# Nanobody design review: translationally-controlled tumor protein homolog

The target was the translationally-controlled tumor protein homolog from Dikarya, possibly a single domain of it.

Target sequence: MKLYKDILTGDDVFTDANPIQLVDDIAYEVDCAMITIGSVNVDTGANASAEEAEEGVDDQAVQVNNVVDSCKLQPTNFDKKSYLTYLKGYMKAVKKELESTNPGRVEGFEKGAAAFAKKIVNNFKNYEFYTTESMNPDGIVLLLNYREDGVTPFFTVWKDGLKEEKL

Starting nanobody, numbered sequentially along the chain: QVQLQESGGGLVQPGGSLRLSCAASGSSVIILIMGWYRQAPGKQREQVATIFLFGFPNYADSVKGRFTISRDNAKNTVYLQMNSLKPEDTAVYYCNAEYATDSSGNENSWGQGTQVTVSS

Folding the sequences together gives this model.
């Protein structure tokens, strides 16, 4: 299993336990699933007393995004201006890392990042935003959207901001 | 709406240099991409060079290595340093800015153009 970490903070972002698609050689799209977590009612029907049967109902079961839950991703808010301001610093930091670790990638990153940022701005209203667990303001930001079926959540995550770790 | 003002065009000999400037003014918006396009008589307008908000340049193959685009975000100004000019570079050069608005989508503004002529 591969764990993808933020190259800037080292925080966990997602794993390949979810379907991953590379888009435009610049970003991963990670399909998510809504899962139910929380207490369940204890089935005491065969041997139950009435008191035991009622106790489990008070716990709330909630639906959560499985990637958000597994990597402890944190919701955040952006408008177009604040996102582009954040992205200015982030893209410079990622480029700096690439210049050190993979200088041959830099040109592809620059072209792809510019083109992909335009796509994000063109669809900005459709995104919800998440940070990693630490909420570091300089770290990677994940963009949540829904597939055309309206029910499948997916994250878009900048490929060059990630490092892989085999577990 | 963003307004663009180009300057720096003119007549130059082959092998010479020119520096174009384009200043953006108008509403308080973030300009994502600024760049230069050119149109020679009887041809379609073509991209020459663009530069993203973060300093990520992109060049047409015909000018790569000869032209350098740069951007001053504080002044909302883009520059095109054109070196080793050839007669084929003769065209009207247009500035373009693509910017984000509060509505969905991006908008574009174009300058009026500045003539560059490379001739002996």
């Amino acid at each position: 299993m591969k764990l993808y970490k933020d190259i800037l903070t080292g925080d966990d972002v997602f794993t390949d336990a979810n379907p991953i698609q590379l888009v435009d050689d610049i970003a991963y799209e990670v399909d998510c699933a809504m899962i139910t977590i929380g207490s369940v009612n204890v089935d005491t029907g065969a041997n139950a007393s009435a008191e035991e049967a009622e106790e489990g109902v008070d716990d709330q079961a909630v639906q959560v995004n499985n990637v958000v839950d597994s990597c402890k991703l944190q919701p955040t808010n952006f408008d177009k201006k604040s996102y582009l301001t954040y992205l200015k610093g982030y893209m410079k930091a990622v480029k700096k890392e690439l210049e050190s670790t993979n200088p041959g990638r830099v040109e592809g990153f620059e072209k792809g990042a510019a083109a992909f940022a335009k796509k994000i701005v063109n669809n900005f209203k459709n995104y919800e935003f998440y940070t990693t667990e630490s909420m570091n303001p300089d770290g990677i930001v994940l963009l949540l959207n829904y597939r055309e079926d309206g029910v499948t959540p997916f994250f878009t995550v900048w490929k060059d901001g990630l490092k892989e770790e085999k577990l | 709406q963003v307004q663009l003002q180009e300057s720096g065009g003119g007549l130059v000999q082959p092998g010479g240099s020119l520096r174009l400037s384009c200043a953006a003014s108008g509403s308080s918006v973030i300009i994502l991409i600024m760049g230069w396009y050119r149109q020679a008589p009887g041809k379609q307008r073509e991209q020459v060079a663009t530069i993203f908000l973060f300093g990520f340049p992109n060049y047409a193959d015909s000018v790569k290595g000869r032209f350098t685009i740069s951007r001053d975000n504080a002044k909302n100004t883009v520059y095109l340093q054109m070196n080793s000019l050839k007669p084929e570079d003769t065209a009207v050069y247009y500035c373009n800015a693509e910017y984000a608005t509060d509505s969905s989508g991006n908008e574009n503004s174009w300058g009026q153009g500045t003539q560059v002529t490379v001739s002996s």

Every structure here, and every gain, loss or lack of change, was estimated by computation rather than measured.

## 1. Positions 53 and 56

The first candidate changed leucine 53 to phenylalanine and phenylalanine 56 to leucine, both in the binder's CDR2. It was a poorer predicted binder than the starting design. Originally, Leu53 had only grazed target Leu84, while Phe56 had rested against target Met91, Phe109, Glu110 and Ala113. The candidate could not be placed reliably on the target, so its contacts were unknown. Added bulk at 53 or reduced coverage at 56 could have been responsible. The starting design remained the incumbent.

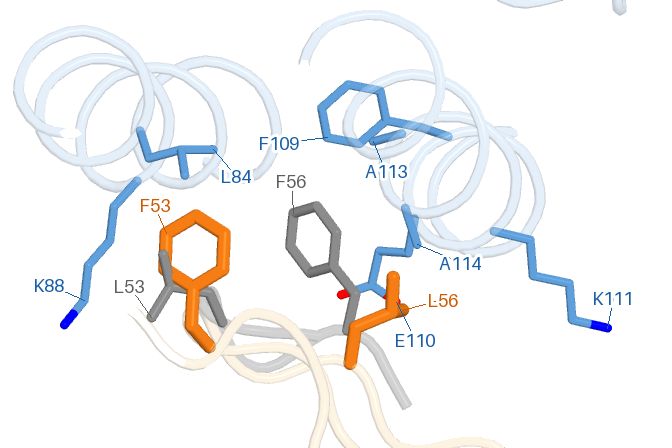
Phenylalanine 56 to leucine and leucine 53 to phenylalanine, with old side chains in gray, new ones in orange and target residues, including Leu84, Phe109, Glu110 and Ala113, in blue. Dashes in these pictures mark polar contacts in a single prediction; some don't hold up in repeat predictions, and the text doesn't count them.

## 2. Position 56

With phenylalanine 56 to glycine as the only replacement, the modelled interface deteriorated. Again no dependable binding arrangement emerged. Glycine removed the whole side chain that had covered target Met91 and its neighbours, and it also allows the backbone more freedom. Either effect could have unsettled CDR2 in this design. The replacement was dropped.

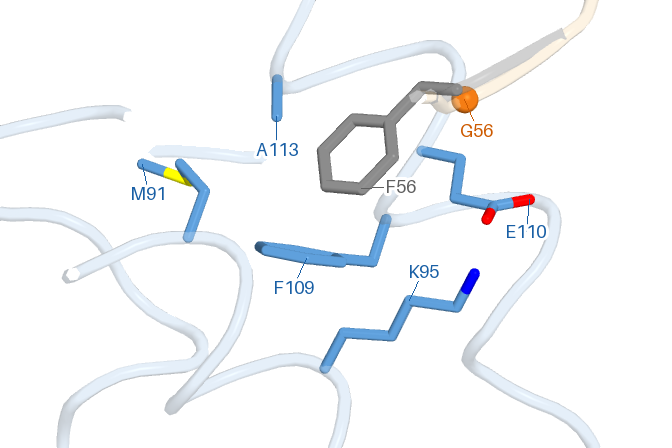
Phenylalanine 56 to glycine, with the variant laid onto the earlier design's pose beside target Met91, Phe109, Glu110 and Ala113.

## 3. Positions 29, 102 and 103

This candidate combined valine 29 to leucine in CDR1 with aspartate 102 to glutamate and serine 103 to aspartate in CDR3. The modelled interface improved greatly.

The binder's Asp102 had hardly reached target Lys80. Glu102, one methylene longer, lay against target Asp79 and Lys80 and hydrogen-bonded to the backbone of Lys80 and Lys81. That extra reach plausibly outweighed the like charge of nearby Asp79. Asp103 gave up the backbone hydrogen bond that Ser103 had made to target Lys80, and position 29 had no consistent contact before or after.

Elsewhere in the binder, Ile30 moved from target Leu84 to Lys80, Leu32 picked up target Lys118, and Leu53 settled against target Leu84. Glu102 offered the clearest explanation, though it was never tested alone. All three replacements entered the new incumbent.

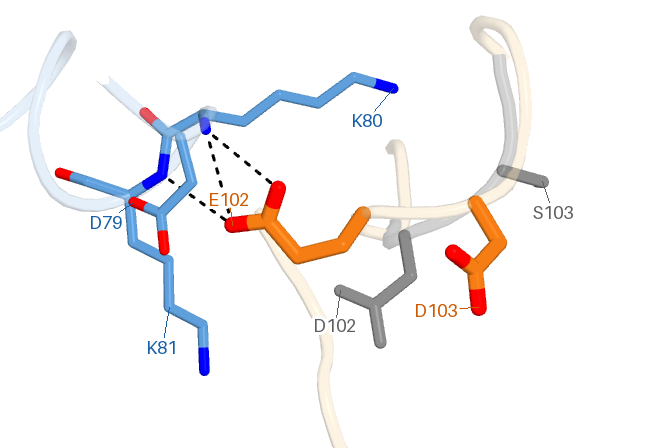
Aspartate 102 to glutamate and serine 103 to aspartate beside target Asp79, Lys80 and Lys81.

## 4. Positions 58 and 108

Changing asparagine 58 to aspartate in CDR2 and asparagine 108 to aspartate in CDR3 gave a poorer predicted binder. Asn58 had merely brushed target Lys111, whereas Asp58 formed a salt bridge with it. Position 108 stayed out of regular contact. The binder also gained packing between Phe56 and target Met91, and a salt bridge between framework Lys64 and target Glu107.

These gains did not explain the decline. Exposed salt bridges often contribute little, since both partners are already well solvated. The incumbent was kept.

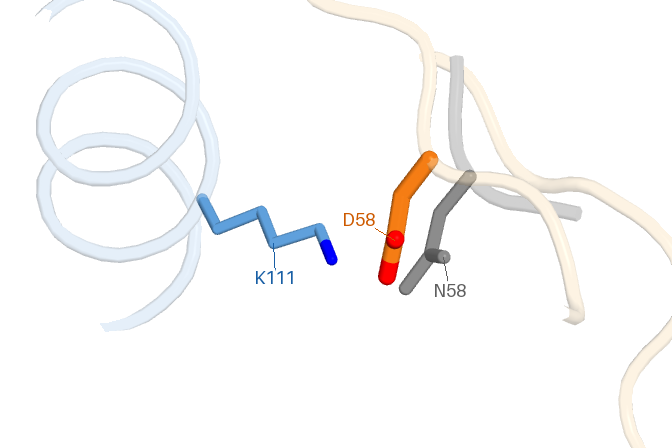
Asparagine 58 to aspartate beside target Lys111.

## 5. Position 32

The replacement of leucine 32 with phenylalanine, in CDR1, made the modelled interface deteriorate sharply. Leu32 had fitted against target Leu84, Lys118 and Val121, and the ring kept only the latter two. In CDR3, the binder's Glu102 lost its packing on target Asp79 and Lys80, along with its hydrogen bond to the Lys80 backbone. The larger, flatter side chain probably fitted poorly and disturbed the seating of the neighbouring loop. Leu32 was retained.

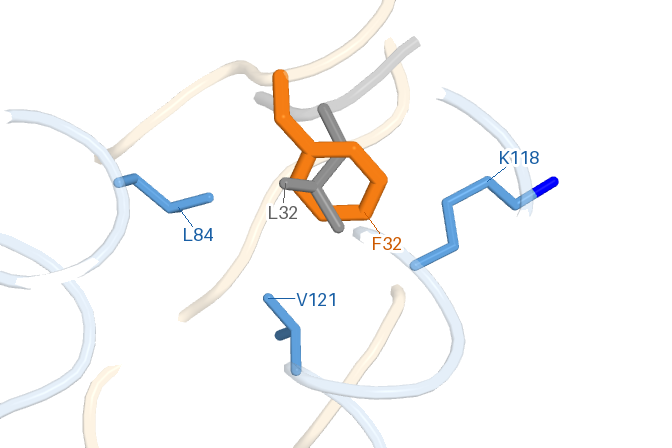
Leucine 32 to phenylalanine among target Leu84, Lys118 and Val121.

## 6. Positions 99 and 104

Two CDR3 replacements, tyrosine 99 to tryptophan and serine 104 to threonine, produced a better predicted binder. Neither aromatic residue at 99 touched the target consistently, and Thr104 kept the backbone hydrogen bond that Ser104 had made to target Lys80. The contacts therefore left the gain unexplained. A larger ring or a branched side chain might have steadied the loop internally. Both replacements were carried forward.

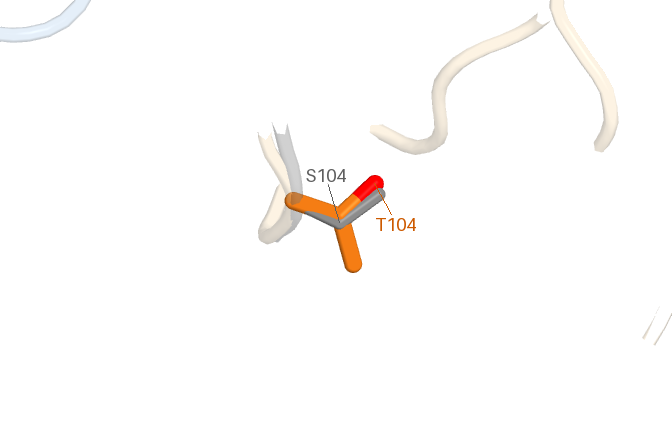
Serine 104 to threonine, with no target residue near enough to be drawn.

## 7. Position 57

When CDR2 received proline 57 to isoleucine, the modelled interface improved. Neither residue made a lasting contact with the target, but the neighbours rearranged. The binder's Leu53 gained target Ala114 and Ala117, and its Phe54 gained Ala114. Meanwhile, binder Phe52 drew back from Ala114, and Leu32 lost target Leu84 and Lys118.

Removing proline's backbone constraint may have let the hydrophobic tip of CDR2 sit more closely on the target helix, whose small alanines left room for large side chains. This candidate became the incumbent.

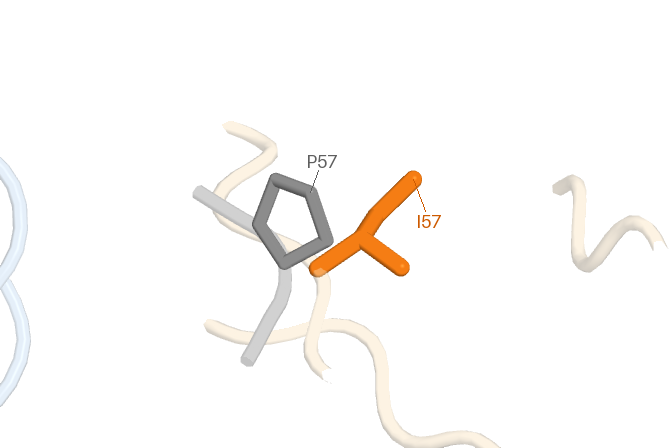
Proline 57 to isoleucine, with no target residue within drawing distance.

## 8. Positions 33 and 52

The candidate carrying isoleucine 33 to glutamate in CDR1 and phenylalanine 52 to tyrosine in CDR2 was a better predicted binder. Ile33 had packed against target Lys118. Glu33 preserved that packing and added a salt bridge, so it suited both the lysine's hydrocarbon stem and its charged tip. The binder's Leu32 also regained contact with Lys118.

Tyr52, like Phe52, only skimmed target Ala114. The new charge pair was thus the likelier source of the gain, although the replacements were not separated. Both joined the incumbent.

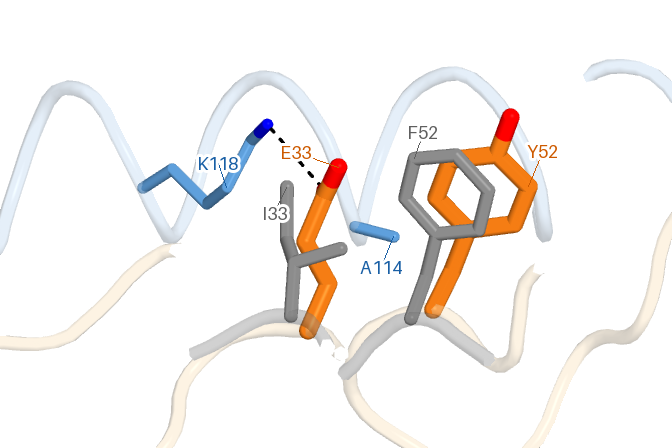
Isoleucine 33 to glutamate and phenylalanine 52 to tyrosine near target Ala114 and Lys118.

## 9. Position 106

Asparagine 106 to threonine, in CDR3, yielded a much poorer predicted binder. Asn106 had hydrogen-bonded to the backbone of target Lys118, packed against target Asn122 and bonded to Asn122 through its own backbone. Thr106 kept only that last bond and leaned on target Val121 instead.

The binder's Leu32 lost target Lys118 and Val121, and Ile30 lost target Lys80, while Phe54 gained target Ala113. The shorter, branched threonine apparently could not reproduce the amide's hydrogen bond and may have nudged CDR1 aside. The incumbent stood.

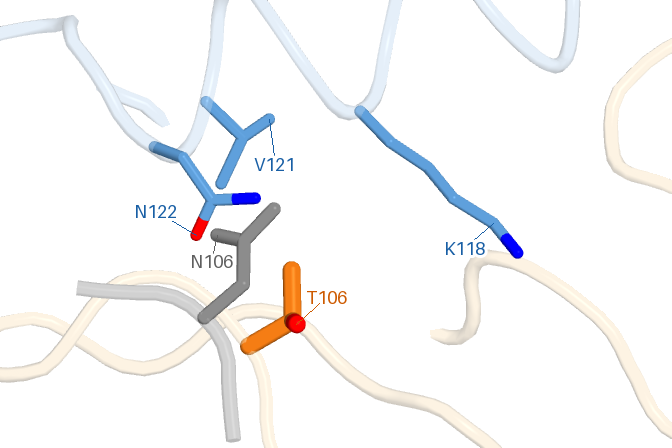
Asparagine 106 to threonine beside target Lys118, Val121 and Asn122.

## 10. Position 56

After the CDR2 replacement of phenylalanine 56 with glutamate, the modelled interface was essentially unchanged. By this stage Phe56 packed only on target Lys111. Glu56 gave that up and sat near the like charge of target Glu110. The binder's Phe54 gained target Ala113, while Glu33 lost its packing on target Lys118 and Leu53 lost target Ala117.

The tolerance suggested that position 56 mattered less here than in the starting design, where its contacts had been broader. The incumbent kept Phe56.

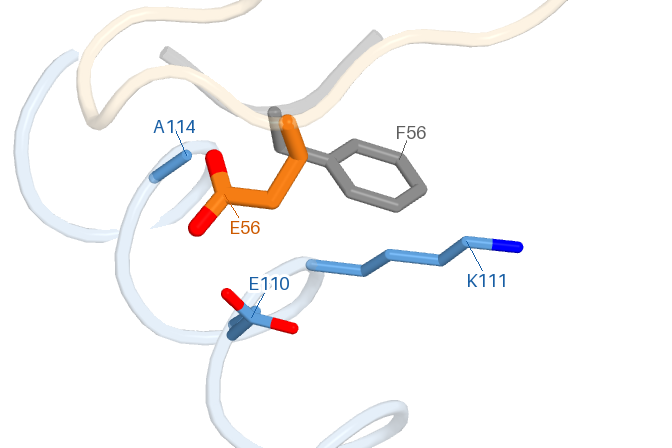
Phenylalanine 56 to glutamate near target Glu110, Lys111 and Ala114.

## 11. Positions 105 and 106

Glycine 105 to serine and asparagine 106 to aspartate were introduced together in CDR3, and the modelled interface deteriorated. Gly105 had lightly touched target Asn122, and Ser105 added only a glancing contact with target Lys80. Asp106 still hydrogen-bonded to target Asn122, but lost the packing there and the bond to the backbone of target Lys118. Binder Phe54 gained target Ala113.

Aspartate resembles asparagine in shape but cannot ordinarily donate a side-chain hydrogen bond to a backbone carbonyl. That offered a plausible cause, though losing glycine's flexibility could also have contributed. Neither replacement was kept.

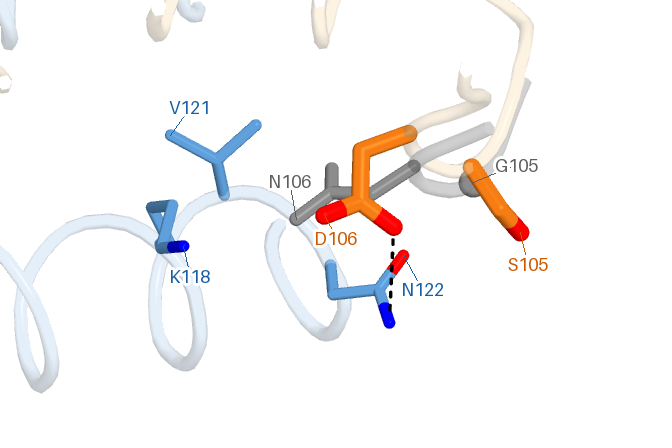
Asparagine 106 to aspartate and glycine 105 to serine near target Lys118, Val121 and Asn122.

## 12. Positions 32 and 105

Pairing leucine 32 to tyrosine in CDR1 with glycine 105 to lysine in CDR3 gave a far poorer predicted binder. Tyr32 still packed on target Lys118 and Val121, and Lys105, like the glycine, scarcely met target Asn122. However, the binder's Glu33 lost its packing on Lys118, and Leu53 lost target Leu84 and Ala114, although Ile30 gained Leu84.

As with phenylalanine, a ring at 32 seemed to disrupt contacts elsewhere, but Lys105 may have shared the blame. The incumbent was unchanged.

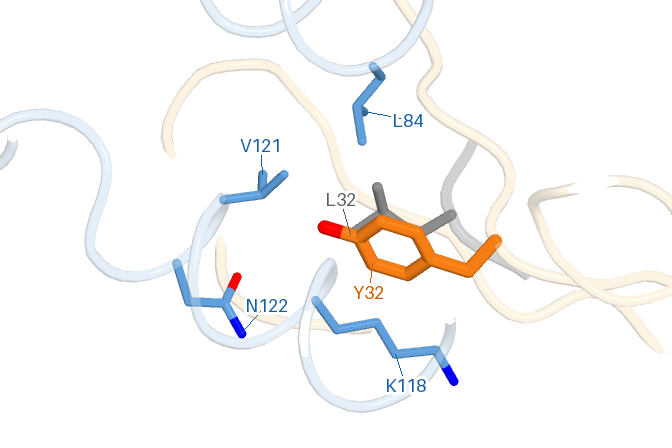
Leucine 32 to tyrosine among target Leu84, Lys118, Val121 and Asn122.

## 13. Positions 52 and 54

With tyrosine 52 to phenylalanine and phenylalanine 54 to proline in CDR2, the modelled interface deteriorated. Phe54 had spanned target Leu87, Lys88, Met91, Ala114 and Ala117, whereas Pro54 made no sustained contact. Phe52 partly filled in, covering target Met91, Ala114, Ala117 and Lys118.

The binder's Phe56 shifted from target Lys111 to Met91 and Lys95, Leu53 left both target alanines, and Leu32 gained target Leu84. This rearrangement apparently did not make up for the ring lost at 54. The candidate was set aside.

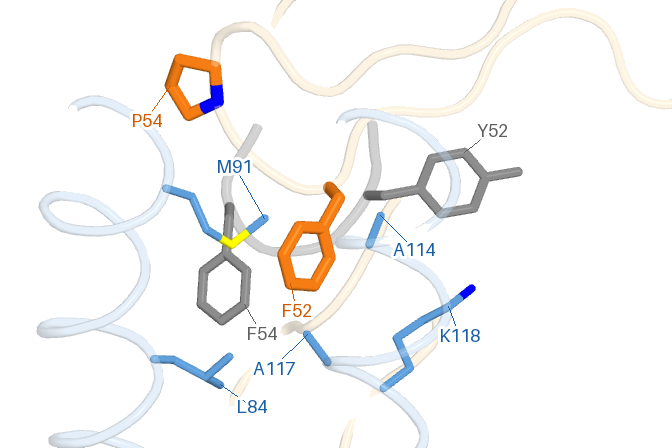
Phenylalanine 54 to proline and tyrosine 52 to phenylalanine, with the old binder laid onto the new pose near target Met91, Ala114, Ala117 and Lys118.

## 14. Positions 53, 56 and 106

This candidate changed leucine 53 to histidine and phenylalanine 56 to tyrosine in CDR2, and asparagine 106 to tyrosine in CDR3. It was a much poorer predicted binder, and its position on the target was too uncertain for contacts to be assigned.

Histidine put a polar ring where Leu53 had covered target Leu84, Ala114 and Ala117. Tyr106 removed the amide that had bonded to the backbone of target Lys118, and Tyr56 added a hydroxyl to the ring that had met target Lys111. The first two seemed the likelier causes, but none was isolated. The incumbent remained.

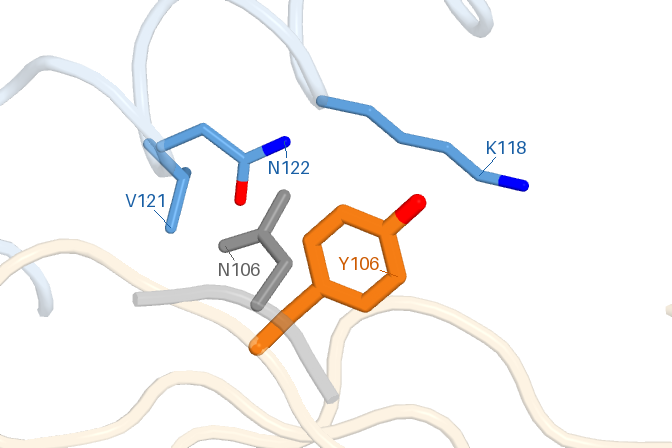
Asparagine 106 to tyrosine beside target Lys118, Val121 and Asn122.

## 15. Position 30

Isoleucine 30 to asparagine, in CDR1, resulted in a poorer predicted binder. Ile30 had packed on target Lys80, while Asn30 lay against target Lys81 and Leu84. The binder's Leu32 traded target Val121 for Leu84, Leu53 lost target Ala117, Phe54 gained target Ala113, and Glu102 no longer sat close to the charge of target Asp79. A polar amide probably suited these hydrocarbon surfaces less well than isoleucine did, and Ile30 was retained.

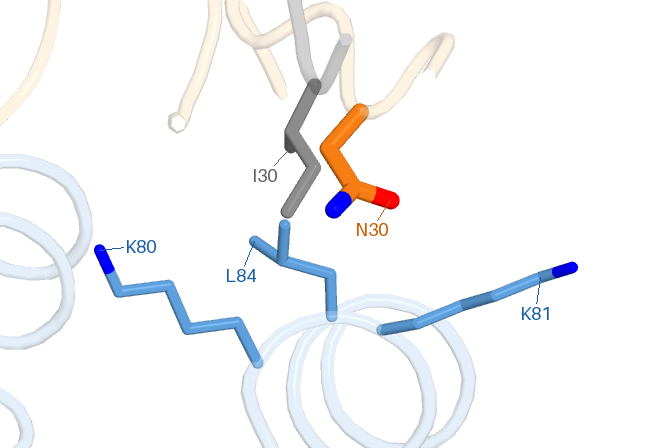
Isoleucine 30 to asparagine near target Lys80, Lys81 and Leu84.

## The resulting design

Candidate 8 was the best overall, a far better predicted binder than the start, with a confidently modelled interface. It carried Leu29, Glu33, Tyr52, Ile57, Trp99, Glu102, Asp103 and Thr104.

Final sequence: QVQLQESGGGLVQPGGSLRLSCAASGSSLIILEMGWYRQAPGKQREQVATIYLFGFINYADSVKGRFTISRDNAKNTVYLQMNSLKPEDTAVYYCNAEWATEDTGNENSWGQGTQVTVSS

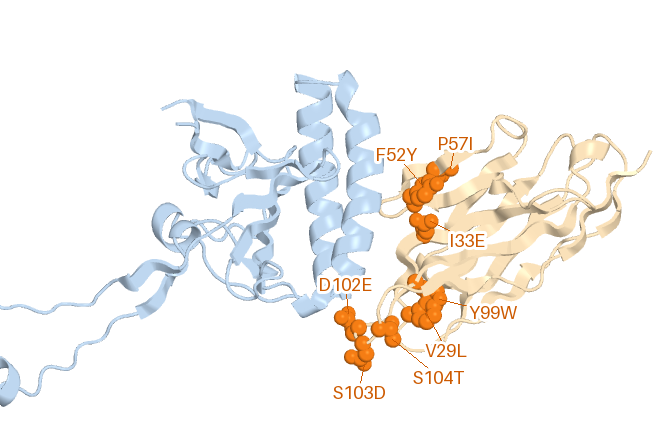
The final complex, with the target in pale blue, the binder in pale orange and side chains that differed from the start as orange spheres.

## What this target wanted from a binder

The predictions favored hydrophobic coverage of the helical face formed by target Leu84, Leu87, Lys88, Met91, Ala114 and Ala117, supplied by binder Leu53 and Phe54. They preferred isoleucine to proline at nearby position 57. In CDR1, they favored aliphatic side chains, with Ile30 on target Lys80 and Leu32 on target Lys118 and Val121.

Around this core, the preferred designs paired target Lys118 with binder Glu33 and Glu98. CDR3 held the target's Lys80 region through the backbones of Thr101 and Thr104 and the reach of Glu102, while the amide of binder Asn106 engaged the target's Lys118 backbone and Asn122.

The predictions argued against rings at binder position 32, asparagine at 30 and substitutes for Asn106. Candidates that altered Leu53 or Phe54 also fared worse, though always alongside other replacements. Position 56 tolerated glutamate once its contacts had narrowed, and a salt bridge to target Lys111 brought no net predicted benefit in the candidate that formed it.